# Side-chain replacements in an antibody Fv against a DUF4440 protein

The starting design is an antibody Fv modelled against a DUF4440 domain-containing protein from Cyclobacteriaceae. Every structure and change in binding described here is computed, and none has been measured.

Target sequence: MKIFISLLFFFFTASQAYSQSVLPANDVKKAVNKLFEVMESGDRETLSRLLSEDLSYGHSSGLIQSKEAFVDEIIKREPIHLKNIKGREQTVSIVANTAIVRHIFVADGVMPNGEIVPVRIGNCMVWINKEGAWQLLVRQAFKLN

Starting design: VH: QVQLVQSGAEVKKPGSSVKVSCKASGGTFKRLLISWVRQAPGQGLEWMGWIIDILRKSNYAQKFQGRVIITADESSNTAYMELNSLKSEDTAVYYCAKDIYSGIPLDFPNYFIILDIWGQGTMVTVSS VL: DIVLTQTPLSLPVSLGDQASISCRSSQSLLHSDGNTYLHWYLQKPGQSPKLLIYKVSKRASGVPDRFSGSGSGTDFTLKISRVEAEDLGVYFCSQSVEDSTATFGAGTKLELK

Numbering runs sequentially along each chain. Antibody residues are marked VH or VL, and unmarked residues belong to the target.

CDR-H3 supplies most of the interface, with VH Leu106 and VH Asp107 against the strand and loop around His59. VH Arg31 reaches the helical Glu73, while VL Tyr54 and VL Lys55 meet Glu115. Each step modifies the incumbent, the best design so far.

## Step 1: VH Leu106His, VH Asp107Tyr and VL Tyr54His

In CDR-H3, VH Leu106 packs against His59 and Leu63, while VH Asp107 hydrogen-bonds to His59 and Ser60 and forms a salt bridge with Arg139. The framework residue VL Tyr54 hydrogen-bonds to Asn113 and Glu115. Do these replacements compromise binding relative to the incumbent?

Prediction: Yes, severely. The variant cannot be placed reliably on the target. Losing the buried charge pair is one plausible cause. The starting design stays.

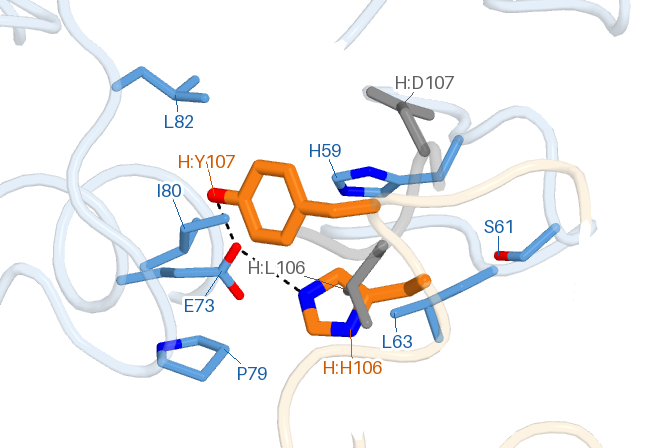
VH Asp107Tyr and VH Leu106His near His59, Ser61 and Leu63, with old side chains gray, new ones orange and target residues blue. In every panel, a dashed line is a polar contact in that particular model; the text goes by what most predictions agree on, which may be fewer bonds.

## Step 2: VH Pro109Asp

VH Pro109, in CDR-H3, hydrogen-bonds to Lys143 through its backbone. Would one anticipate weaker binding from this variant?

Prediction: No, comparable binding is anticipated. The aspartate forms a salt bridge with Lys143, but the backbone bond disappears, so the exchange may simply balance. It is not adopted.

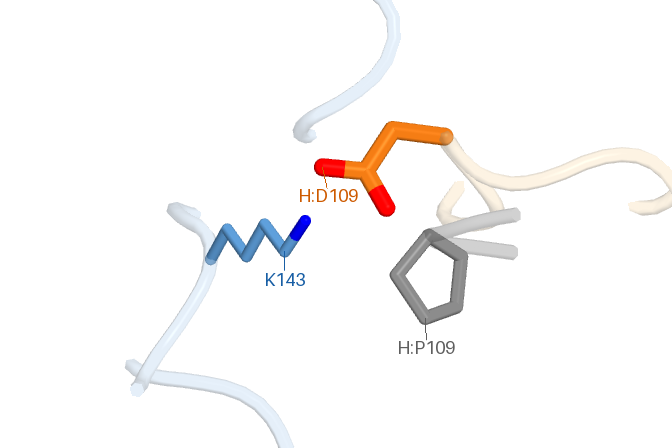
VH Pro109Asp beside Lys143, with the old binder laid onto the new pose.

## Step 3: VH Asp107Ser

VH Asp107 lies against Ile121 while engaging His59, Ser60 and Arg139. Does a serine variant retain less affinity than the incumbent?

Prediction: Yes, it retains less. Serine only grazes His59, Ser60 and Ile121, and the salt bridge is gone. This single replacement suggests that the site needs a carboxylate's reach and charge. The aspartate stays.

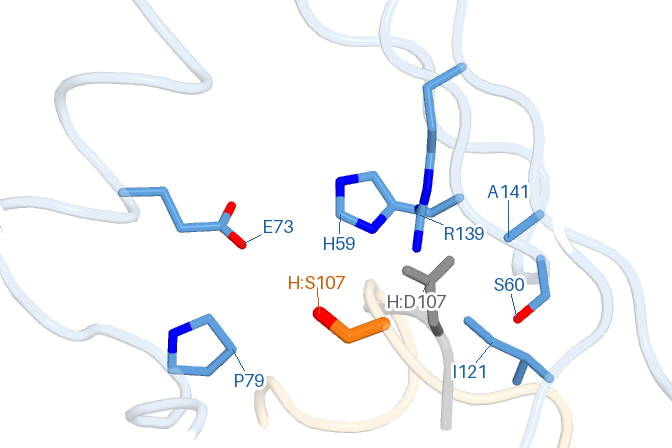
VH Asp107Ser with His59, Ser60, Ile121 and Arg139.

## Step 4: VH Ser102Asn

VH Ser102, in CDR-H3, just brushes Pro79. How would you characterise the binding outcome of this replacement?

Prediction: Improved binding. The asparagine makes no lasting target contact, although VH Pro105 now packs against Pro79. The contacts offer little explanation, and the effect may come through loop shape. This variant becomes the incumbent.

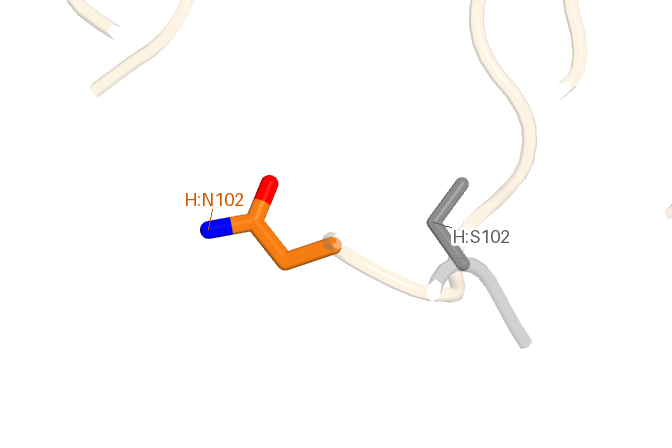
VH Ser102Asn, with no target residue close enough to be drawn.

## Step 5: VH Arg31Tyr, Phe108Asn and Asn110Phe

VH Arg31, in CDR-H1, pairs with Glu73 and touches Pro79. In CDR-H3, VH Phe108 packs against Ile80 and Val117, while VH Asn110 has no stable contact. How does this variant fare against the incumbent?

Prediction: It fares far better, and the pose shifts. VH Tyr31 rests on Glu78 and Pro79. VH Asn108 hydrogen-bonds to Ser60 and the Arg120 backbone, and VH Phe110 covers Met111 and Val117. VH Thr28 gains a hydrogen bond to Glu78, and VH Tyr101 a backbone bond with Asn113.

The swap in CDR-H3 seems to satisfy polar groups while keeping a ring on the hydrophobic patch, though no replacement can be credited alone. All three carry forward.

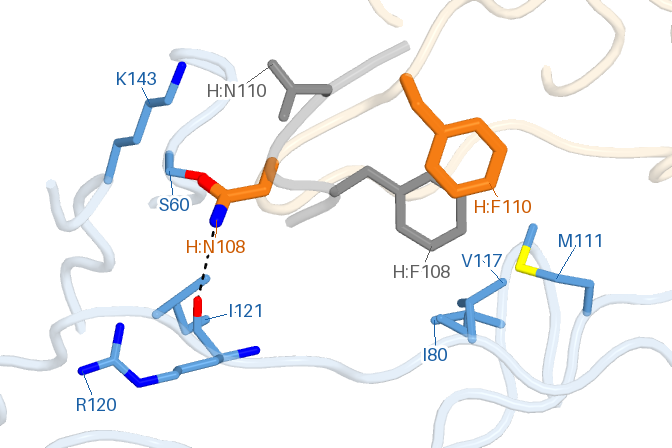
VH Phe108Asn and VH Asn110Phe with Ser60, Met111, Val117 and Arg120.

## Step 6: VH Tyr31Arg, Asn102Gly and Phe110Asp

VH Tyr31 lies on Glu78 and Pro79, VH Asn102 now touches Pro112, and VH Phe110 covers Met111 and Val117. Do these replacements compromise binding?

Prediction: Yes, greatly. The arginine keeps the tyrosine's packing partners, but glycine scarcely reaches Pro112 and VH Thr28 loses Glu78. VH Asp110 leaves the hydrophobic patch to pair with Lys143, probably a poor trade. The incumbent stands.

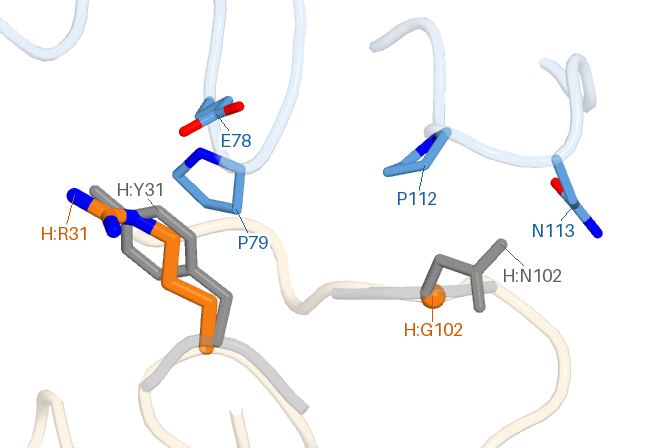
VH Tyr31Arg and VH Asn102Gly with Glu78, Pro79 and Pro112.

## Step 7: VH Tyr31Phe, Tyr101Phe and Ile104Leu

VH Tyr31 contacts Glu78 and Pro79. In CDR-H3, VH Tyr101 packs against Met111 and Glu115 and bonds to the Asn113 backbone, while VH Ile104 grazes Pro79. Would one anticipate weaker binding here?

Prediction: Yes, much weaker. VH Phe31 keeps its packing, but VH Phe101 holds only Met111. VH Leu104 reaches Ile80 and Val119, while VH Pro105 loses Met111 and VH Phe110 loses Val117. These conservative replacements apparently reseat the loop, and none is kept.

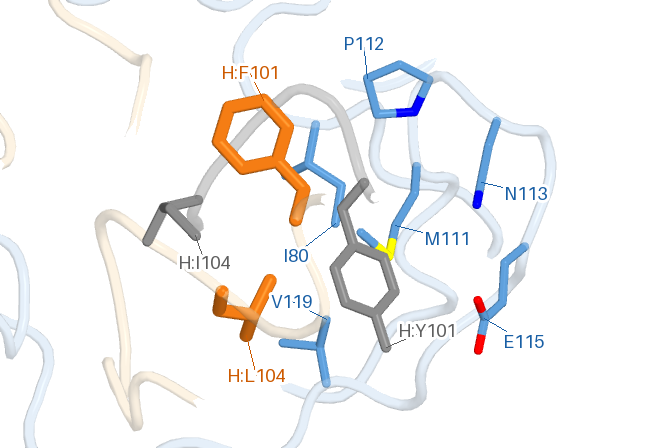
VH Tyr101Phe and VH Ile104Leu with Ile80, Met111, Asn113, Glu115 and Val119.

## Step 8: VH Leu55Val, Ile104Val and Leu106Phe

VH Leu55, in CDR-H2, rests on Ser61, and VH Ile104 skims Pro79. VH Leu106 fits against His59, Leu63 and Pro79, with its backbone bonded to Ser61. Does this variant retain less affinity?

Prediction: Yes, far less. VH Val55 hardly reaches Ser61, although VH Val104 packs against Pro79 and Ile80. VH Phe106 gives up all the leucine's contacts for Val119, suggesting that a ring fits the original site poorly. The incumbent is unchanged.

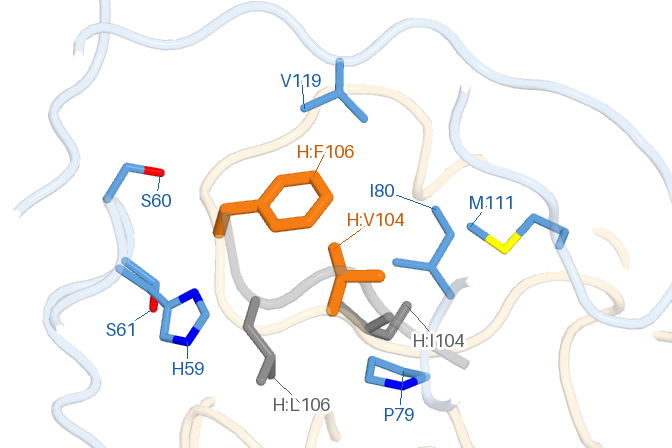
VH Leu106Phe and VH Ile104Val with His59, Ser61, Pro79, Ile80 and Val119.

## Step 9: VH Tyr31Arg, Asn102Gly and Asn108Val

VH Tyr31 meets Glu78 and Pro79, and VH Asn102 meets Pro112. VH Asn108 hydrogen-bonds to Ser60 and the Arg120 backbone and touches Ile121. What is the binding outcome?

Prediction: Impaired binding. The arginine restores the Glu73 salt bridge, but glycine makes no steady contact and VH Val108 packs only against Val117. Valine's side chain cannot hydrogen-bond, which may contribute. The variant is set aside.

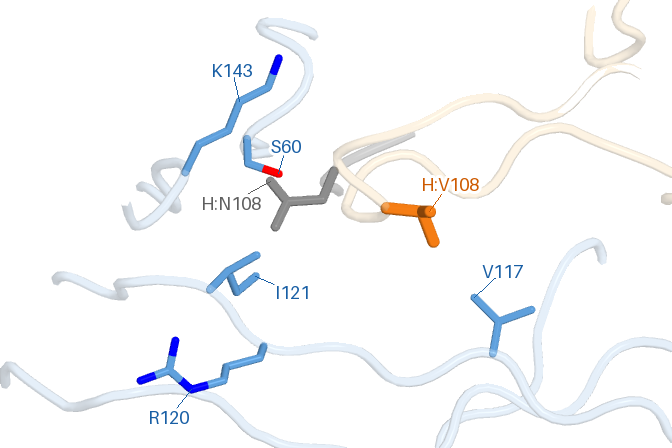
VH Asn108Val with Ser60, Val117, Arg120 and Ile121.

## Step 10: VH Asp53Ala, Gly103Ala and Asn108Val

VH Asp53, in CDR-H2, has no stable target contact. In CDR-H3, VH Gly103 brushes Met111, and VH Asn108 bridges Ser60 and Arg120. How does this variant compare with the incumbent?

Prediction: It fares far worse. VH Ala53 remains out of contact, VH Ala103 touches Pro79 and Pro112, and VH Val108 only grazes Ser60. Backbone-to-backbone bonds with Asn113 and Ser61 are lost, perhaps because the loop is distorted. Nothing carries forward.

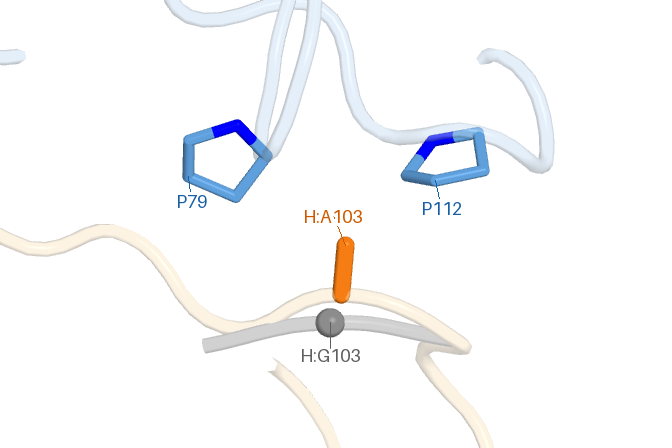
VH Gly103Ala with Pro79 and Pro112.

## Step 11: VH Tyr31Asp, Ile104Phe and Pro109Lys

VH Tyr31 packs against Glu78 and Pro79, VH Ile104 lightly touches Pro79, and VH Pro109 sits on Ser61. Do these replacements compromise binding?

Prediction: Yes, severely, and no dependable pose emerges. An aspartate near Glu78 could be repelled, and replacing proline could loosen CDR-H3, but these effects cannot be separated. The incumbent remains.

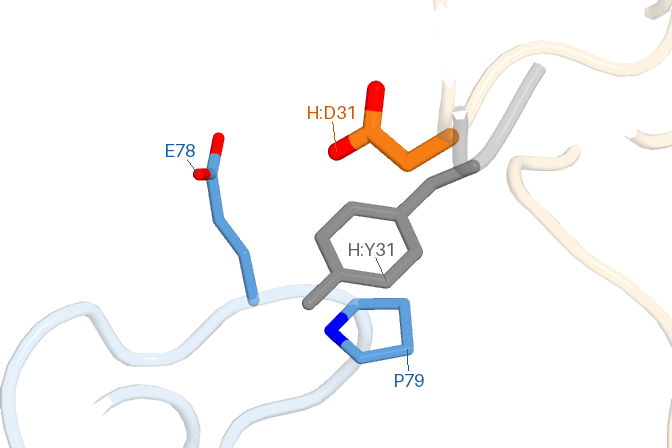
VH Tyr31Asp near Glu78 and Pro79, with the variant laid onto the earlier design's pose.

## Step 12: VH Thr28Ser, Tyr31Asn and Phe110Ser

In CDR-H1, VH Thr28 hydrogen-bonds to Glu78, and VH Tyr31 covers Glu78 and Pro79. VH Phe110 lies on Met111 and Val117. Would one anticipate weaker binding?

Prediction: Yes, much weaker. Neither serine holds a target contact, and VH Asn31 keeps only Pro79. The smaller side chains probably leave both patches poorly covered. They are not adopted.

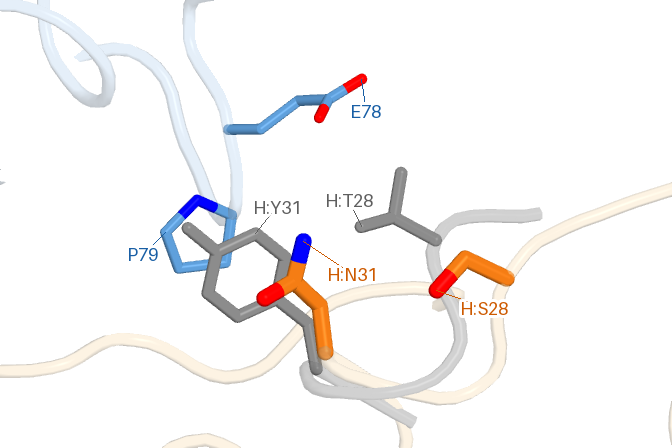
VH Tyr31Asn and VH Thr28Ser with Glu78 and Pro79.

## Step 13: VH Ile100Val, VH Ile113Leu and VL Lys55Arg

In CDR-H3, the VH Ile100 backbone bonds to the target's Asn113, while VH Ile113 has no steady contact. VL Lys55, in CDR-L2, pairs with Glu115. Does this variant retain less affinity?

Prediction: No, it holds more. Valine keeps the backbone bond, leucine stays out of contact, and arginine keeps the salt bridge. These contacts do not explain the gain, which might reflect better charge-pair geometry or internal packing. This variant becomes the incumbent.

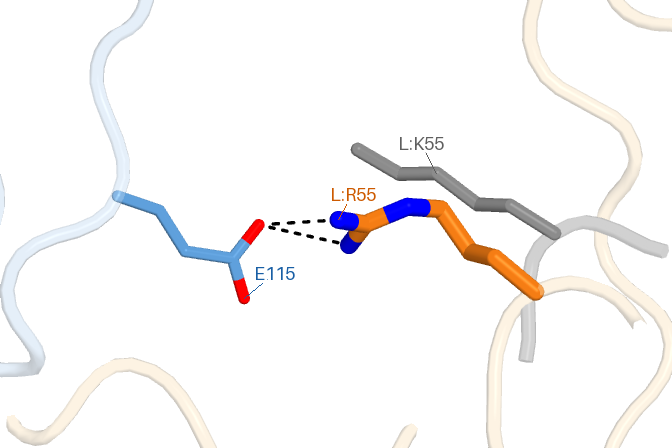
VL Lys55Arg with Glu115.

## Step 14: VH Tyr101Phe, Leu106Ile and Asp107Leu

VH Tyr101 engages Met111, Asn113 and Glu115. VH Leu106 contacts His59, Ser61, Leu63 and Pro79, and VH Asp107 engages His59, Ser60 and Arg139. How would you characterise the outcome?

Prediction: Greatly impaired binding, with no trustworthy pose. Leucine cannot replace the carboxylate's bonds, a likely factor given step 3, though the other replacements may also contribute. The incumbent stays.

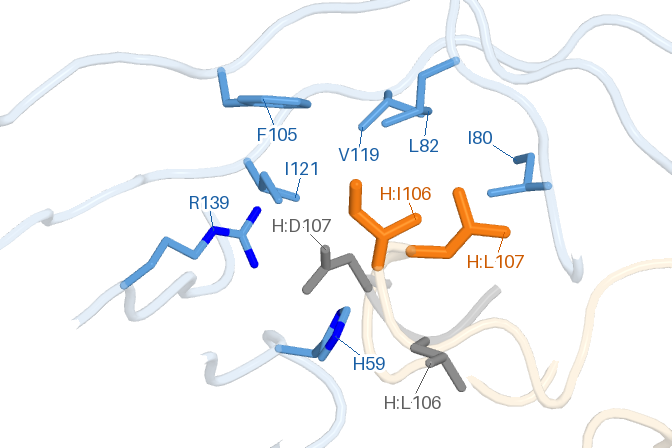
VH Leu106Ile and VH Asp107Leu with His59, Ile121 and Arg139.

## Step 15: VH Tyr31Met, Tyr101Leu and Leu106His

In the incumbent, VH Tyr31 hydrogen-bonds to Glu73 as well as covering Glu78 and Pro79. VH Tyr101 lies on Met111 and Glu115, and VH Leu106 on His59, Leu63 and Pro79. How does this variant fare?

Prediction: It fares far worse and cannot be positioned with confidence. Removing both tyrosine rings and making the leucine site polar probably disturbs too much of the interface. The variant is not kept.

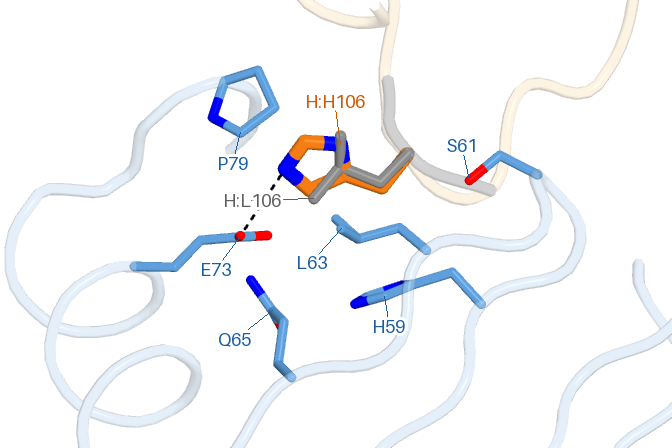
VH Leu106His with His59, Ser61, Leu63 and Pro79.

## The resulting design

The best design is that of step 13. It has a confidently modelled interface and is predicted to bind far better than the start. It carries VH Arg31Tyr, Ile100Val, Ser102Asn, Phe108Asn, Asn110Phe and Ile113Leu, together with VL Lys55Arg.

Final design: VH: QVQLVQSGAEVKKPGSSVKVSCKASGGTFKYLLISWVRQAPGQGLEWMGWIIDILRKSNYAQKFQGRVIITADESSNTAYMELNSLKSEDTAVYYCAKDVYNGIPLDNPFYFLILDIWGQGTMVTVSS VL: DIVLTQTPLSLPVSLGDQASISCRSSQSLLHSDGNTYLHWYLQKPGQSPKLLIYRVSKRASGVPDRFSGSGSGTDFTLKISRVEAEDLGVYFCSQSVEDSTATFGAGTKLELK

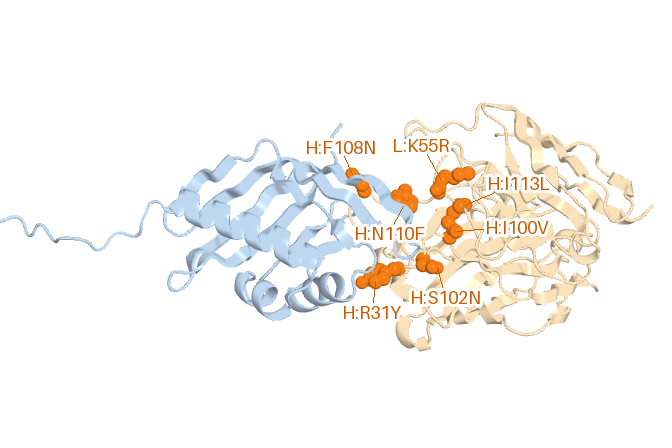
The whole final complex, with the target pale blue, the binder pale orange and side chains that differ from the start as orange spheres.

## What this target wants from a binder

The predictions favor a CDR-H3 that alternates hydrophobic and polar groups around His59. The clearest preference is for aspartate at VH 107, facing His59 and Arg139. Asparagine at VH 102 also helps when tested alone, perhaps indirectly.

The remaining preferences are inferred from grouped replacements. They are leucine at VH 106 against Leu63, asparagine at VH 108 to bond with Ser60, and aromatic rings at VH 101 (tyrosine) and VH 110 (phenylalanine) over Met111. Further out, the models favor VH Thr28 and VH Tyr31 by Glu78 and Pro79, and a positive side chain at VL 55 opposite Glu115.

The predictions argue against removing the VH 107 carboxylate, putting rings at VH 106, or placing small polar residues at VH 31 or VH 110. Even mild changes around VH 103 and VH 104 call for caution, since they accompany lost backbone bonds. An added salt bridge is no guarantee of better predicted binding, especially when it costs packing or hydrogen bonds.